# Reading an antibody interface with 5-hydroxyisourate hydrolase, residue by residue

Our target was 5-hydroxyisourate hydrolase: MISTHILDTNLGKPAAQVEVKLFHAATHELIATAITNQDGRVSDFGIKNLGKGAYQLEFEVAPYFSSQQIKTFFPRVCIQFFIEDTNQHYHIPLLISPFAYSTYRGS

Our starting antibody Fv, numbered sequentially along each chain, was: VH: QVQLQQWGAGLLKPSETLSLTCAVYGGSFKDGDWSWIRQPPGKGLEWIGEITGSGSTSYNPSLKSRVTMSVDTSKNQFSLKVSSVTAADTAVYFCARVASTGHAMDVWGKGTTVTVSS VL: QSVLTQPPSASGTPGQRVSISCSGSSSVGDIRYVWWYQQLPGTAPKLLIFINDKRPSGVPDRFSGSKSGTSASLAISGLRSEDEADYYCAALLPLAPQWVFGTGTKVTVL

Modelled complex:
């Protein structure tokens, strides 16, 4: 199971209404599309069978910033990660500001 | 699959408080967002408010002063209260799940008819 | 308040294509995503289309959605008698966690 959480570190609050897409990394085949809720969260991507391999999350951050009339360096943020144990939950948060971001494997 | 069952008092007098409950079956409350929507007779849908799996609320600004939503996680239920009702609050009230995938109201309760006498 | 405007009615005969528009007033702002719901008489709404043009599992491919600028459209091809229902578009306001529903369209199958 895959989840994410987006925190806007420029404003110190969750980033709501951000489109997040999940892809197979090798083929770029789209697996799922979601939009963050008012807590900045996607709790799962509705996937029942996720195999081992490389995956990519894409965060459409530019529309989020442009709706607030804020310029950003990033059109989108792409985070690749491995899934090695298909029975685990993988939480991949994004900390975003107009000119910087970070990610980590959360819990 | 997630299923919703809703209930509450159907006939109210003006100035009373409307109280409705929605129970979540086949899923966890924390795995989605949860909304109330109403539909006056012969009219369209009006969104009332939403509560997230972690307890954050947002309300329709036109109703915000009179609306409270809450959860009972031990019973896997969420509730709506609308204070100071008038005849304009007469409607069918629906609870719905907002799925994480697609961010859509993909599961709906069957509706509860609420009538406020004039 | 913010309004998504739909035609009040649309009609067709079985097998025809019917289209329903959804457009926001200037007060709605720059909507990016539209959802569509079907409401059969006496029932709760049912999701037809999410995120402009995507169909959930179980929705026939004769239902399709599109969006261009501030205007969105639902098309029903191969119209059937069971498609007689009310149809609502919905969107999220871009600067507020608020859903807005369209005015609704009654589809009649002749």
């Amino acid at each position: 199971m895959i989840s994410t959480h987006i925190l806007d570190t420029n404003l110190g609050k969750p980033a709501a209404q951000v489109e997040v897409k999940l892809f197979h990394a090798a083929t770029h085949e789209l697996i799922a599309t979601a939009i963050t809720n008012q807590d900045g969260r996607v709790s799962d991507f509705g996937i029942k069978n996720l195999g081992k391999g490389a995956y990519q999350l894409e965060f459409e951050v530019a529309p989020y910033f442009s709706s607030q009339q804020i310029k950003t360096f990033f059109p989108r943020v792409c985070i690749q990660f491995f899934i090695e144990d298909t029975n685990q939950h993988y939480h991949i948060p994004l900390l975003i500001s107009p000119f910087a971001y970070s990610t980590y494997r959360g819990s | 699959q997630v299923q919703l069952q809703q209930w509450g008092a159907g006939l109210l007098k003006p100035s009373e408080t409307l109280s409705l409950t929605c129970a979540v079956y086949g899923g966890s409350f924390k795995d989605g967002d949860w909304s109330w929507i109403r539909q006056p007779p012969g009219k369209g849908l009006e969104w009332i408010g939403e509560i997230t799996g972690s307890g954050s609320t947002s309300y329709n600004p036109s109703l915000k002063s009179r609306v409270t939503m809450s959860v009972d996680t031990s019973k896997n239920q969420f509730s709506l209260k609308v204070s100071s009702v008038t005849a304009a609050d007469t409607a069918v009230y629906f609870c719905a799940r907002v799925a994480s995938t697609g961010h859509a109201m993909d599961v709906w309760g069957k509706g509860t008819t609420v009538t406020v006498s004039s | 308040q913010s309004v998504l405007t739909q035609p009040p009615s649309a009609s067709g005969t079985p097998g025809q294509r019917v289209s329903i528009s959804c457009s926001g007033s200037s007060s709605v702002g720059d909507i990016r995503y539209v959802w569509w719901y079907q409401q059969l008489p006496g029932t709760a709404p049912k999701l037809l289309i999410f995120i402009n043009d995507k169909r959930p599992s179980g929705v026939p491919d004769r239902f399709s959605g599109s969006k261009s600028g501030t205007s969105a459209s639902l098309a029903i091809s191969g119209l059937r008698s069971e498609d007689e229902a009310d149809y609502y578009c919905a969107a999220l306001l871009p600067l507020a966690p608020q859903w807005v529903f369209g005015t609704g369209t009654k589809v009649t199958v002749l």

The effects on binding may sound plausible, but structures and outcomes alike were computed, not measured.

## 1. H:p.His103Arg

For this binder, H:p.His103Arg was predicted to help binding greatly. (H: marks the heavy chain and L: the light chain; target residues carry no prefix.) In CDR-H3, arginine lay against Ile35 and Asn37 on a target strand, just as histidine had. The difference appeared nearby, where H:Ser100 gained a main-chain hydrogen bond with Ile35, contact with Val42 and a bond to the Ser43 backbone. Perhaps arginine seated the whole loop better. This variant became the parent sequence.

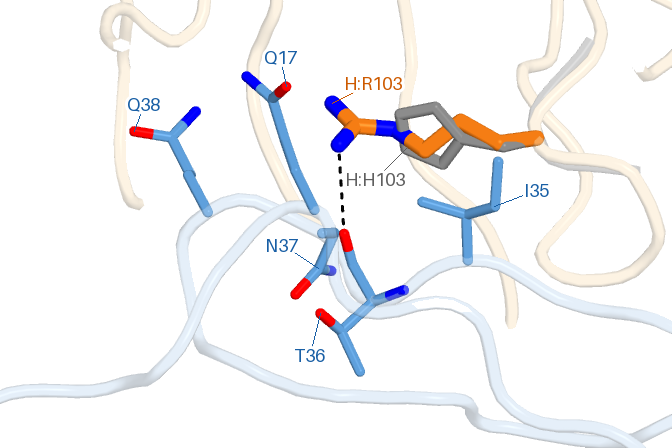
H:p.His103Arg beside Ile35 and Asn37, with the old side chain gray, the new one orange and target residues blue. Throughout, dashed lines are the polar contacts of just the one model drawn; only those that persist from model to model count as bonds in the text.

## 2. H:p.Ser54His

The modelled grip of the H:p.Ser54His variant neither tightened nor loosened. In CDR-H2, serine had only grazed Asp39, whereas histidine rested on Arg41. Meanwhile, H:Asp31 approached the similarly charged Asp44, possibly offsetting any gain. The replacement was not kept.

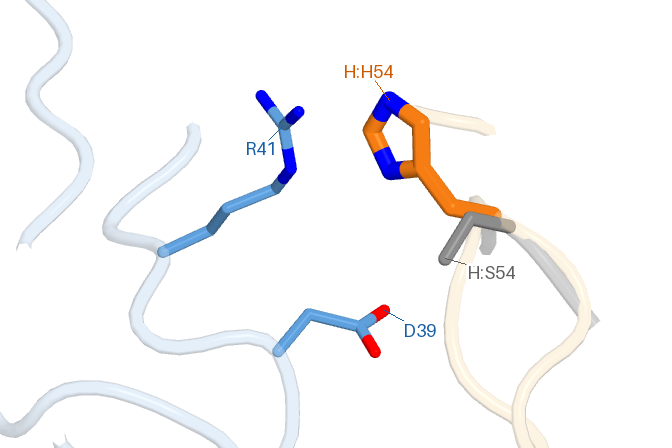
H:p.Ser54His with Asp39 and Arg41.

## 3. L:p.Ala96Gln

Versus the parent sequence, the L:p.Ala96Gln variant was expected to be about as good a binder. This CDR-L3 position bonded to Gln17 through its backbone, which either residue could supply. L:Leu95 reached Gln68 and H:Asp31 neared Asp44, with no apparent net effect. The parent sequence stood.

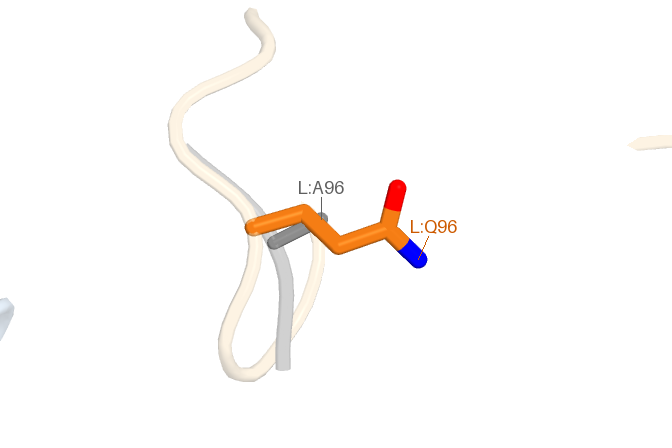
A close view of L:p.Ala96Gln.

## 4. L:p.Tyr33Phe + L:p.Ala96Leu

Together, L:p.Tyr33Phe + L:p.Ala96Leu yielded a binder predicted to grip more firmly than the parent sequence. In CDR-L1, phenylalanine gave up tyrosine's hydrogen bond to Glu19 but kept its ring against Glu19 and Ile35. L:Leu96 preserved the backbone bond to Gln17, and neighbouring L:Leu95 reached Gln68. H:Asp31 lost its backbone bond to Ser43 and approached Asp44.

These contacts offered no clear explanation, and we could not credit either replacement alone. Both were carried forward.

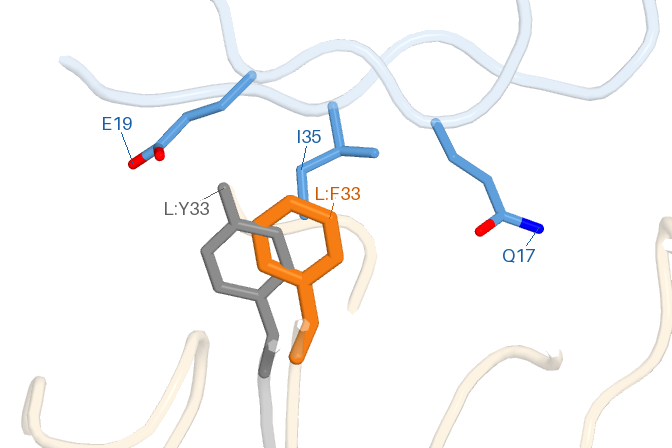
L:p.Tyr33Phe with Gln17, Glu19 and Ile35.

## 5. H:p.Gly102Phe

With H:p.Gly102Phe, the computed affinity fell sharply. This CDR-H3 glycine had bonded to Thr33, backbone to backbone, while phenylalanine found no lasting contact. Glycine permits close approaches and unusual turns, which a bulky ring probably prevented. New contacts from H:Ser54 to Asp39 and from L:Lys54 to Thr33 did not compensate, so glycine stayed.

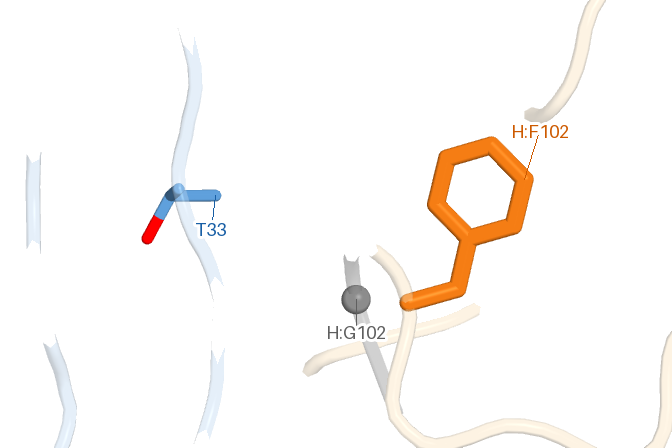
H:p.Gly102Phe beside Thr33.

## 6. H:p.Thr101Gly

One position earlier, H:p.Thr101Gly helped predicted binding. Threonine had merely brushed Thr33, Ala34 and the stretch from Asp44 to Gly46. Glycine instead formed a main-chain hydrogen bond with Ile35. H:Ser100 now leaned on Asp44 and bonded to its backbone, L:Lys54 met Thr33, and H:Asp31 no longer sat close to Asp44, although H:Gly102 lost its bond to Thr33.

Why might less side chain do more? It probably let the loop's backbone settle against the target strand. This variant became the parent sequence.

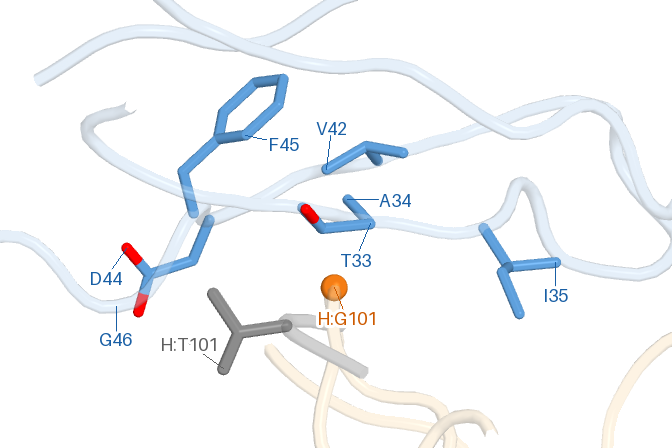
H:p.Thr101Gly with Thr33, Ile35 and Asp44.

## 7. H:p.Asp31His + H:p.Gly101Trp

The modelled grip of the H:p.Asp31His + H:p.Gly101Trp variant loosened. In CDR-H1, histidine remained at the fringe, as aspartate had, skimming Ser43 and now Asp44. Tryptophan lay against Phe45 and Gly46 but forfeited the main-chain bond with Ile35. H:Ser100 traded Asp44 for Val42, and H:Gly102 bonded to Thr33 again. The loop seemed to have slipped back toward its earlier arrangement, though the pairing left the cause uncertain. Neither replacement was kept.

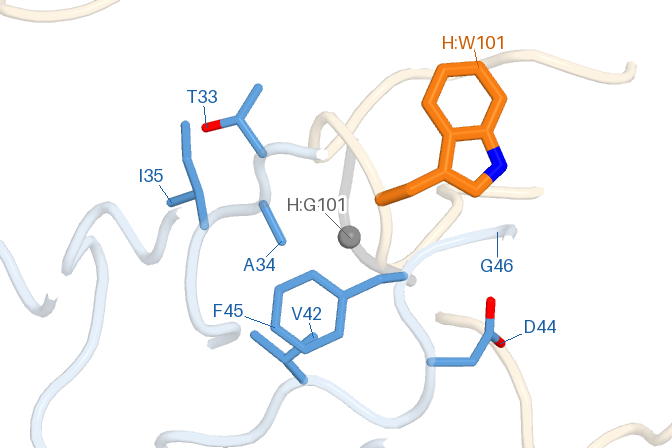
H:p.Gly101Trp with Ile35, Phe45 and Gly46.

## 8. H:p.Ser56Leu

Against the parent sequence, the H:p.Ser56Leu variant was predicted to bind about equally well. Leucine maintained this CDR-H2 position's contact with Gln38 but had no hydroxyl for Asp39, and H:Thr52 also let go of Asp39. That target loop apparently tolerated some loss of hydrogen bonding. Serine was retained.

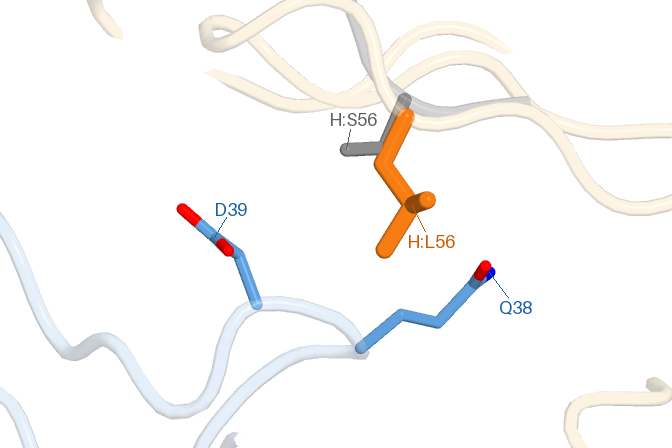
H:p.Ser56Leu with Gln38 and Asp39.

## 9. H:p.Ser58Tyr

H:p.Ser58Tyr yielded a binder expected to grip about as firmly as the parent sequence. In CDR-H2, serine had hydrogen-bonded to Gln38. Tyrosine lay against that residue and bonded to Asp39 instead, while H:Thr52 lost touch with Gln38. It looked like an even trade, and the parent sequence stood.

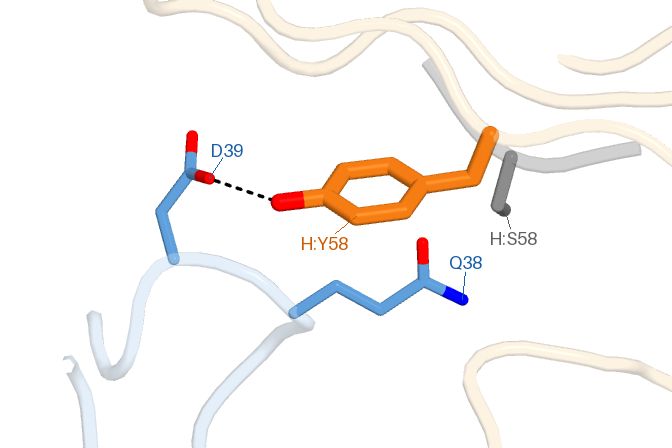
H:p.Ser58Tyr beside Gln38 and Asp39.

## 10. L:p.Leu96Asp

With L:p.Leu96Asp, the computed affinity stayed roughly where it was. Leucine's backbone bond to Gln17 gave way to a glancing contact, and H:Ser58 lost its bond to Gln38. Neither bond seemed essential here. Leucine remained.

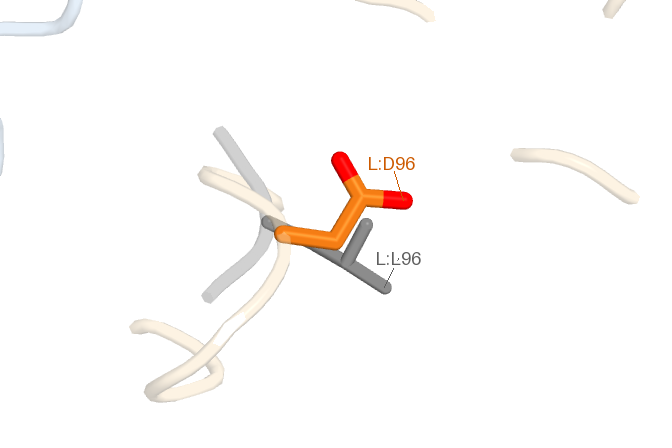
A close view of L:p.Leu96Asp.

## 11. L:p.Leu93Ser

For this binder, L:p.Leu93Ser was essentially neutral in predicted binding. This CDR-L3 residue also held Gln17 through its backbone, and serine did the same, which may explain the tolerance. The bond from H:Ser58 to Gln38 again vanished without evident cost. The replacement was not adopted.

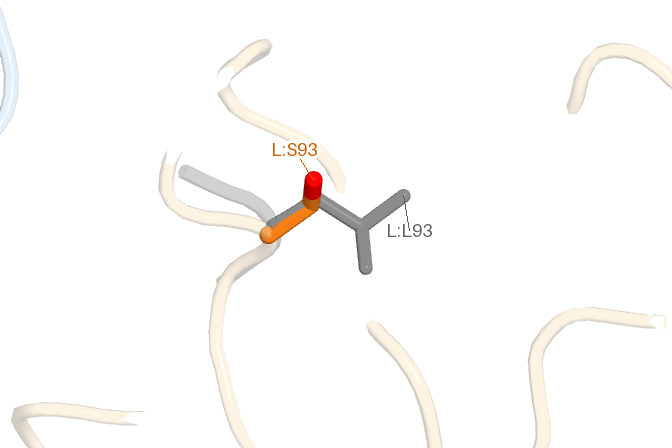
A close view of L:p.Leu93Ser.

## 12. L:p.Arg32Asn

The predicted grip of the L:p.Arg32Asn variant loosened. Arginine had reached from CDR-L1 to hydrogen-bond with the Gln17 backbone. Asparagine, though polar, was probably too short, and it made no stable contact. H:Ser100 also stopped resting on Asp44. Arginine stayed.

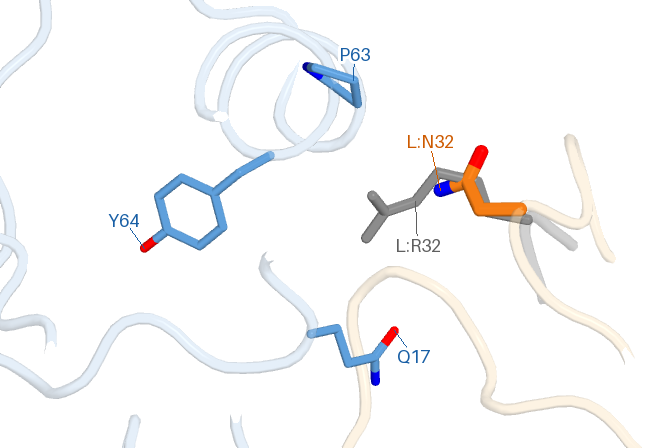
L:p.Arg32Asn with Gln17, Pro63 and Tyr64.

## 13. L:p.Leu96Val

Compared with the parent sequence, the L:p.Leu96Val variant was modelled as a similarly good binder. The backbone bond to Gln17 survived the smaller side chain. H:Ser100 lost its packing against Asp44 here too, suggesting that the previous variant had suffered mainly from losing arginine's own contact. The parent sequence was unchanged.

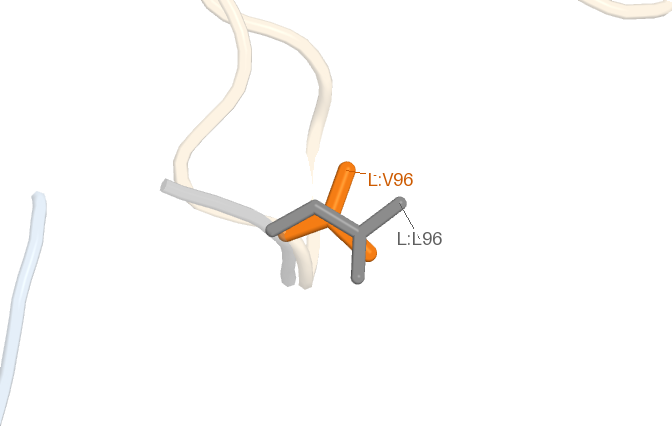
A close view of L:p.Leu96Val.

## 14. H:p.Thr52His

H:p.Thr52His yielded a binder predicted to grip less firmly than the parent sequence. This CDR-H2 threonine had nestled against Gln38 and Asp39, hydrogen-bonding to the latter. Histidine only brushed Asn37. In addition, H:Asp33 lost its packing against Asn37, and H:Ser56 its bond to Asp39. Partial losses here had been tolerated, but the ring may have unsettled the whole patch. Threonine was retained.

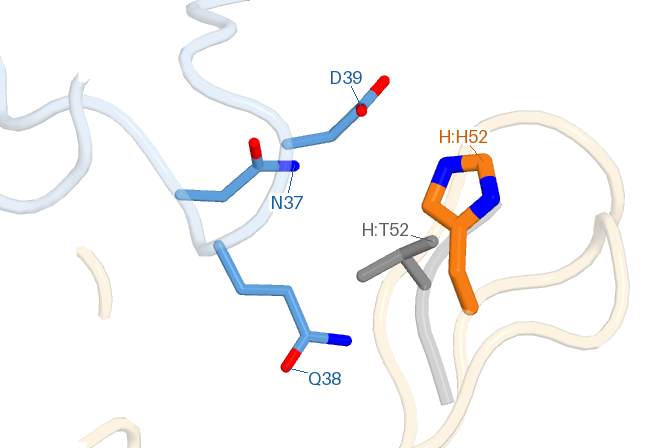
H:p.Thr52His with Asn37, Gln38 and Asp39.

## 15. H:p.Gly101Leu

With H:p.Gly101Leu, the computed affinity fell steeply. Leucine touched Ala32 but surrendered the main-chain bond with Ile35. H:Ser100 released Asp44 and L:Lys54 left Thr33, although H:Gly102 recovered its bond there. Threonine, tryptophan and leucine had now all lacked the Ile35 bond, suggesting that this close approach left little room for a side chain. Glycine stayed.

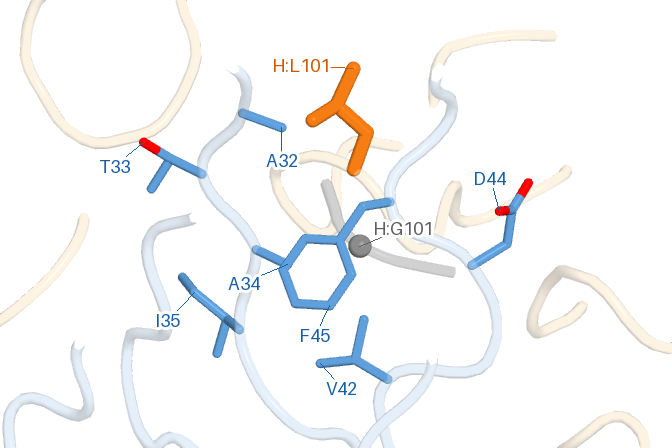
H:p.Gly101Leu with Ala32, Thr33, Ile35 and Asp44.

## 16. H:p.Asp33Asn + L:p.Leu95Thr

For this binder, H:p.Asp33Asn + L:p.Leu95Thr hindered predicted binding. In CDR-H1, asparagine kept aspartate's packing and hydrogen bond with Asn37 and added a bond to Gln38, which H:Ser58 released. In CDR-L3, leucine had lain against the helical residues Ser67 and Gln68, whereas threonine scarcely reached Ser67. Either the lost charge or the lost packing could have mattered. Neither replacement went forward.

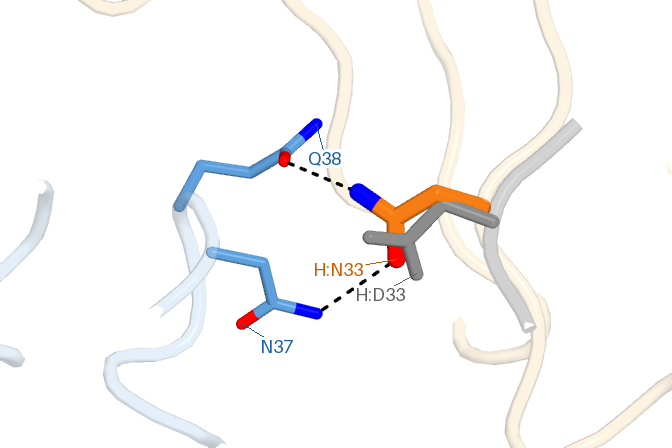
H:p.Asp33Asn with Asn37 and Gln38.

## 17. H:p.Ser56Asn

The modelled grip of the H:p.Ser56Asn variant was neither appreciably tighter nor looser. Asparagine kept the hydrogen bond to Asp39 and gave up contact with Gln38, the reverse of what leucine had done. Either interaction seemed dispensable on its own, and serine remained.

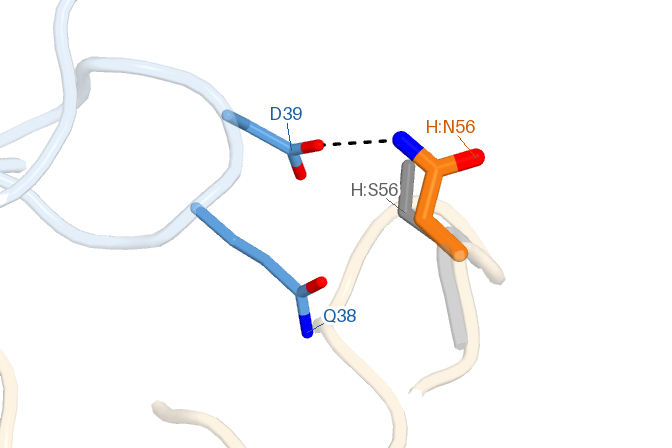
H:p.Ser56Asn beside Gln38 and Asp39.

## What this target wanted from a binder

The best design was variant 6, carrying H:p.Thr101Gly + H:p.His103Arg + L:p.Tyr33Phe + L:p.Ala96Leu. It was predicted to bind far better than the start, with a confidently modelled interface.

Its sequence was: VH: QVQLQQWGAGLLKPSETLSLTCAVYGGSFKDGDWSWIRQPPGKGLEWIGEITGSGSTSYNPSLKSRVTMSVDTSKNQFSLKVSSVTAADTAVYFCARVASGGRAMDVWGKGTTVTVSS VL: QSVLTQPPSASGTPGQRVSISCSGSSSVGDIRFVWWYQQLPGTAPKLLIFINDKRPSGVPDRFSGSKSGTSASLAISGLRSEDEADYYCAALLPLLPQWVFGTGTKVTVL

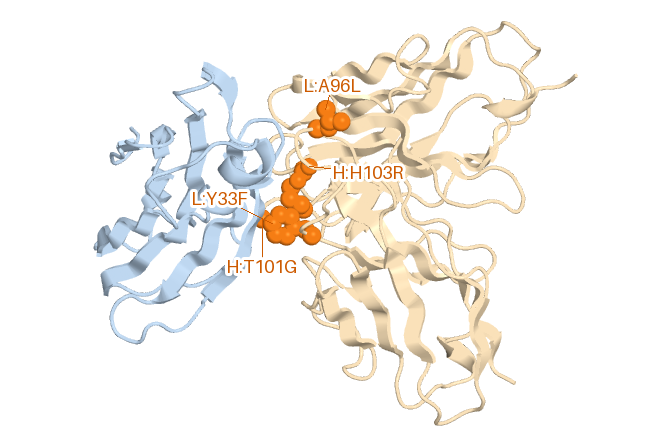
The whole final complex, with the target pale blue, the binder pale orange and side chains that differ from the start as orange spheres.

So what did the predictions favor? Above all, they favored CDR-H3 lying close along the Ile35 strand, with arginine at H:103, glycine at H:101 and H:102, and H:Ser100 bonding to Ser43 and Asp44. Hydrophobic L:Phe33, L:Trp35 and L:Ile51 also covered Ile35, though none was tested alone.

Around that centre, they preferred compact, polar threonine at H:52 against Gln38 and Asp39, and long arginine at L:32 reaching Gln17. H:Asp33 and L:Leu95 were better kept than replaced together. Positions H:54, H:56, H:58, L:93 and L:96 accepted the single replacements tried, without gain.

The predictions argued against bulk at H:52, H:101 or H:102, and against shortening L:32. Along the target strand, they favored room for the binder's backbone over added side-chain bulk.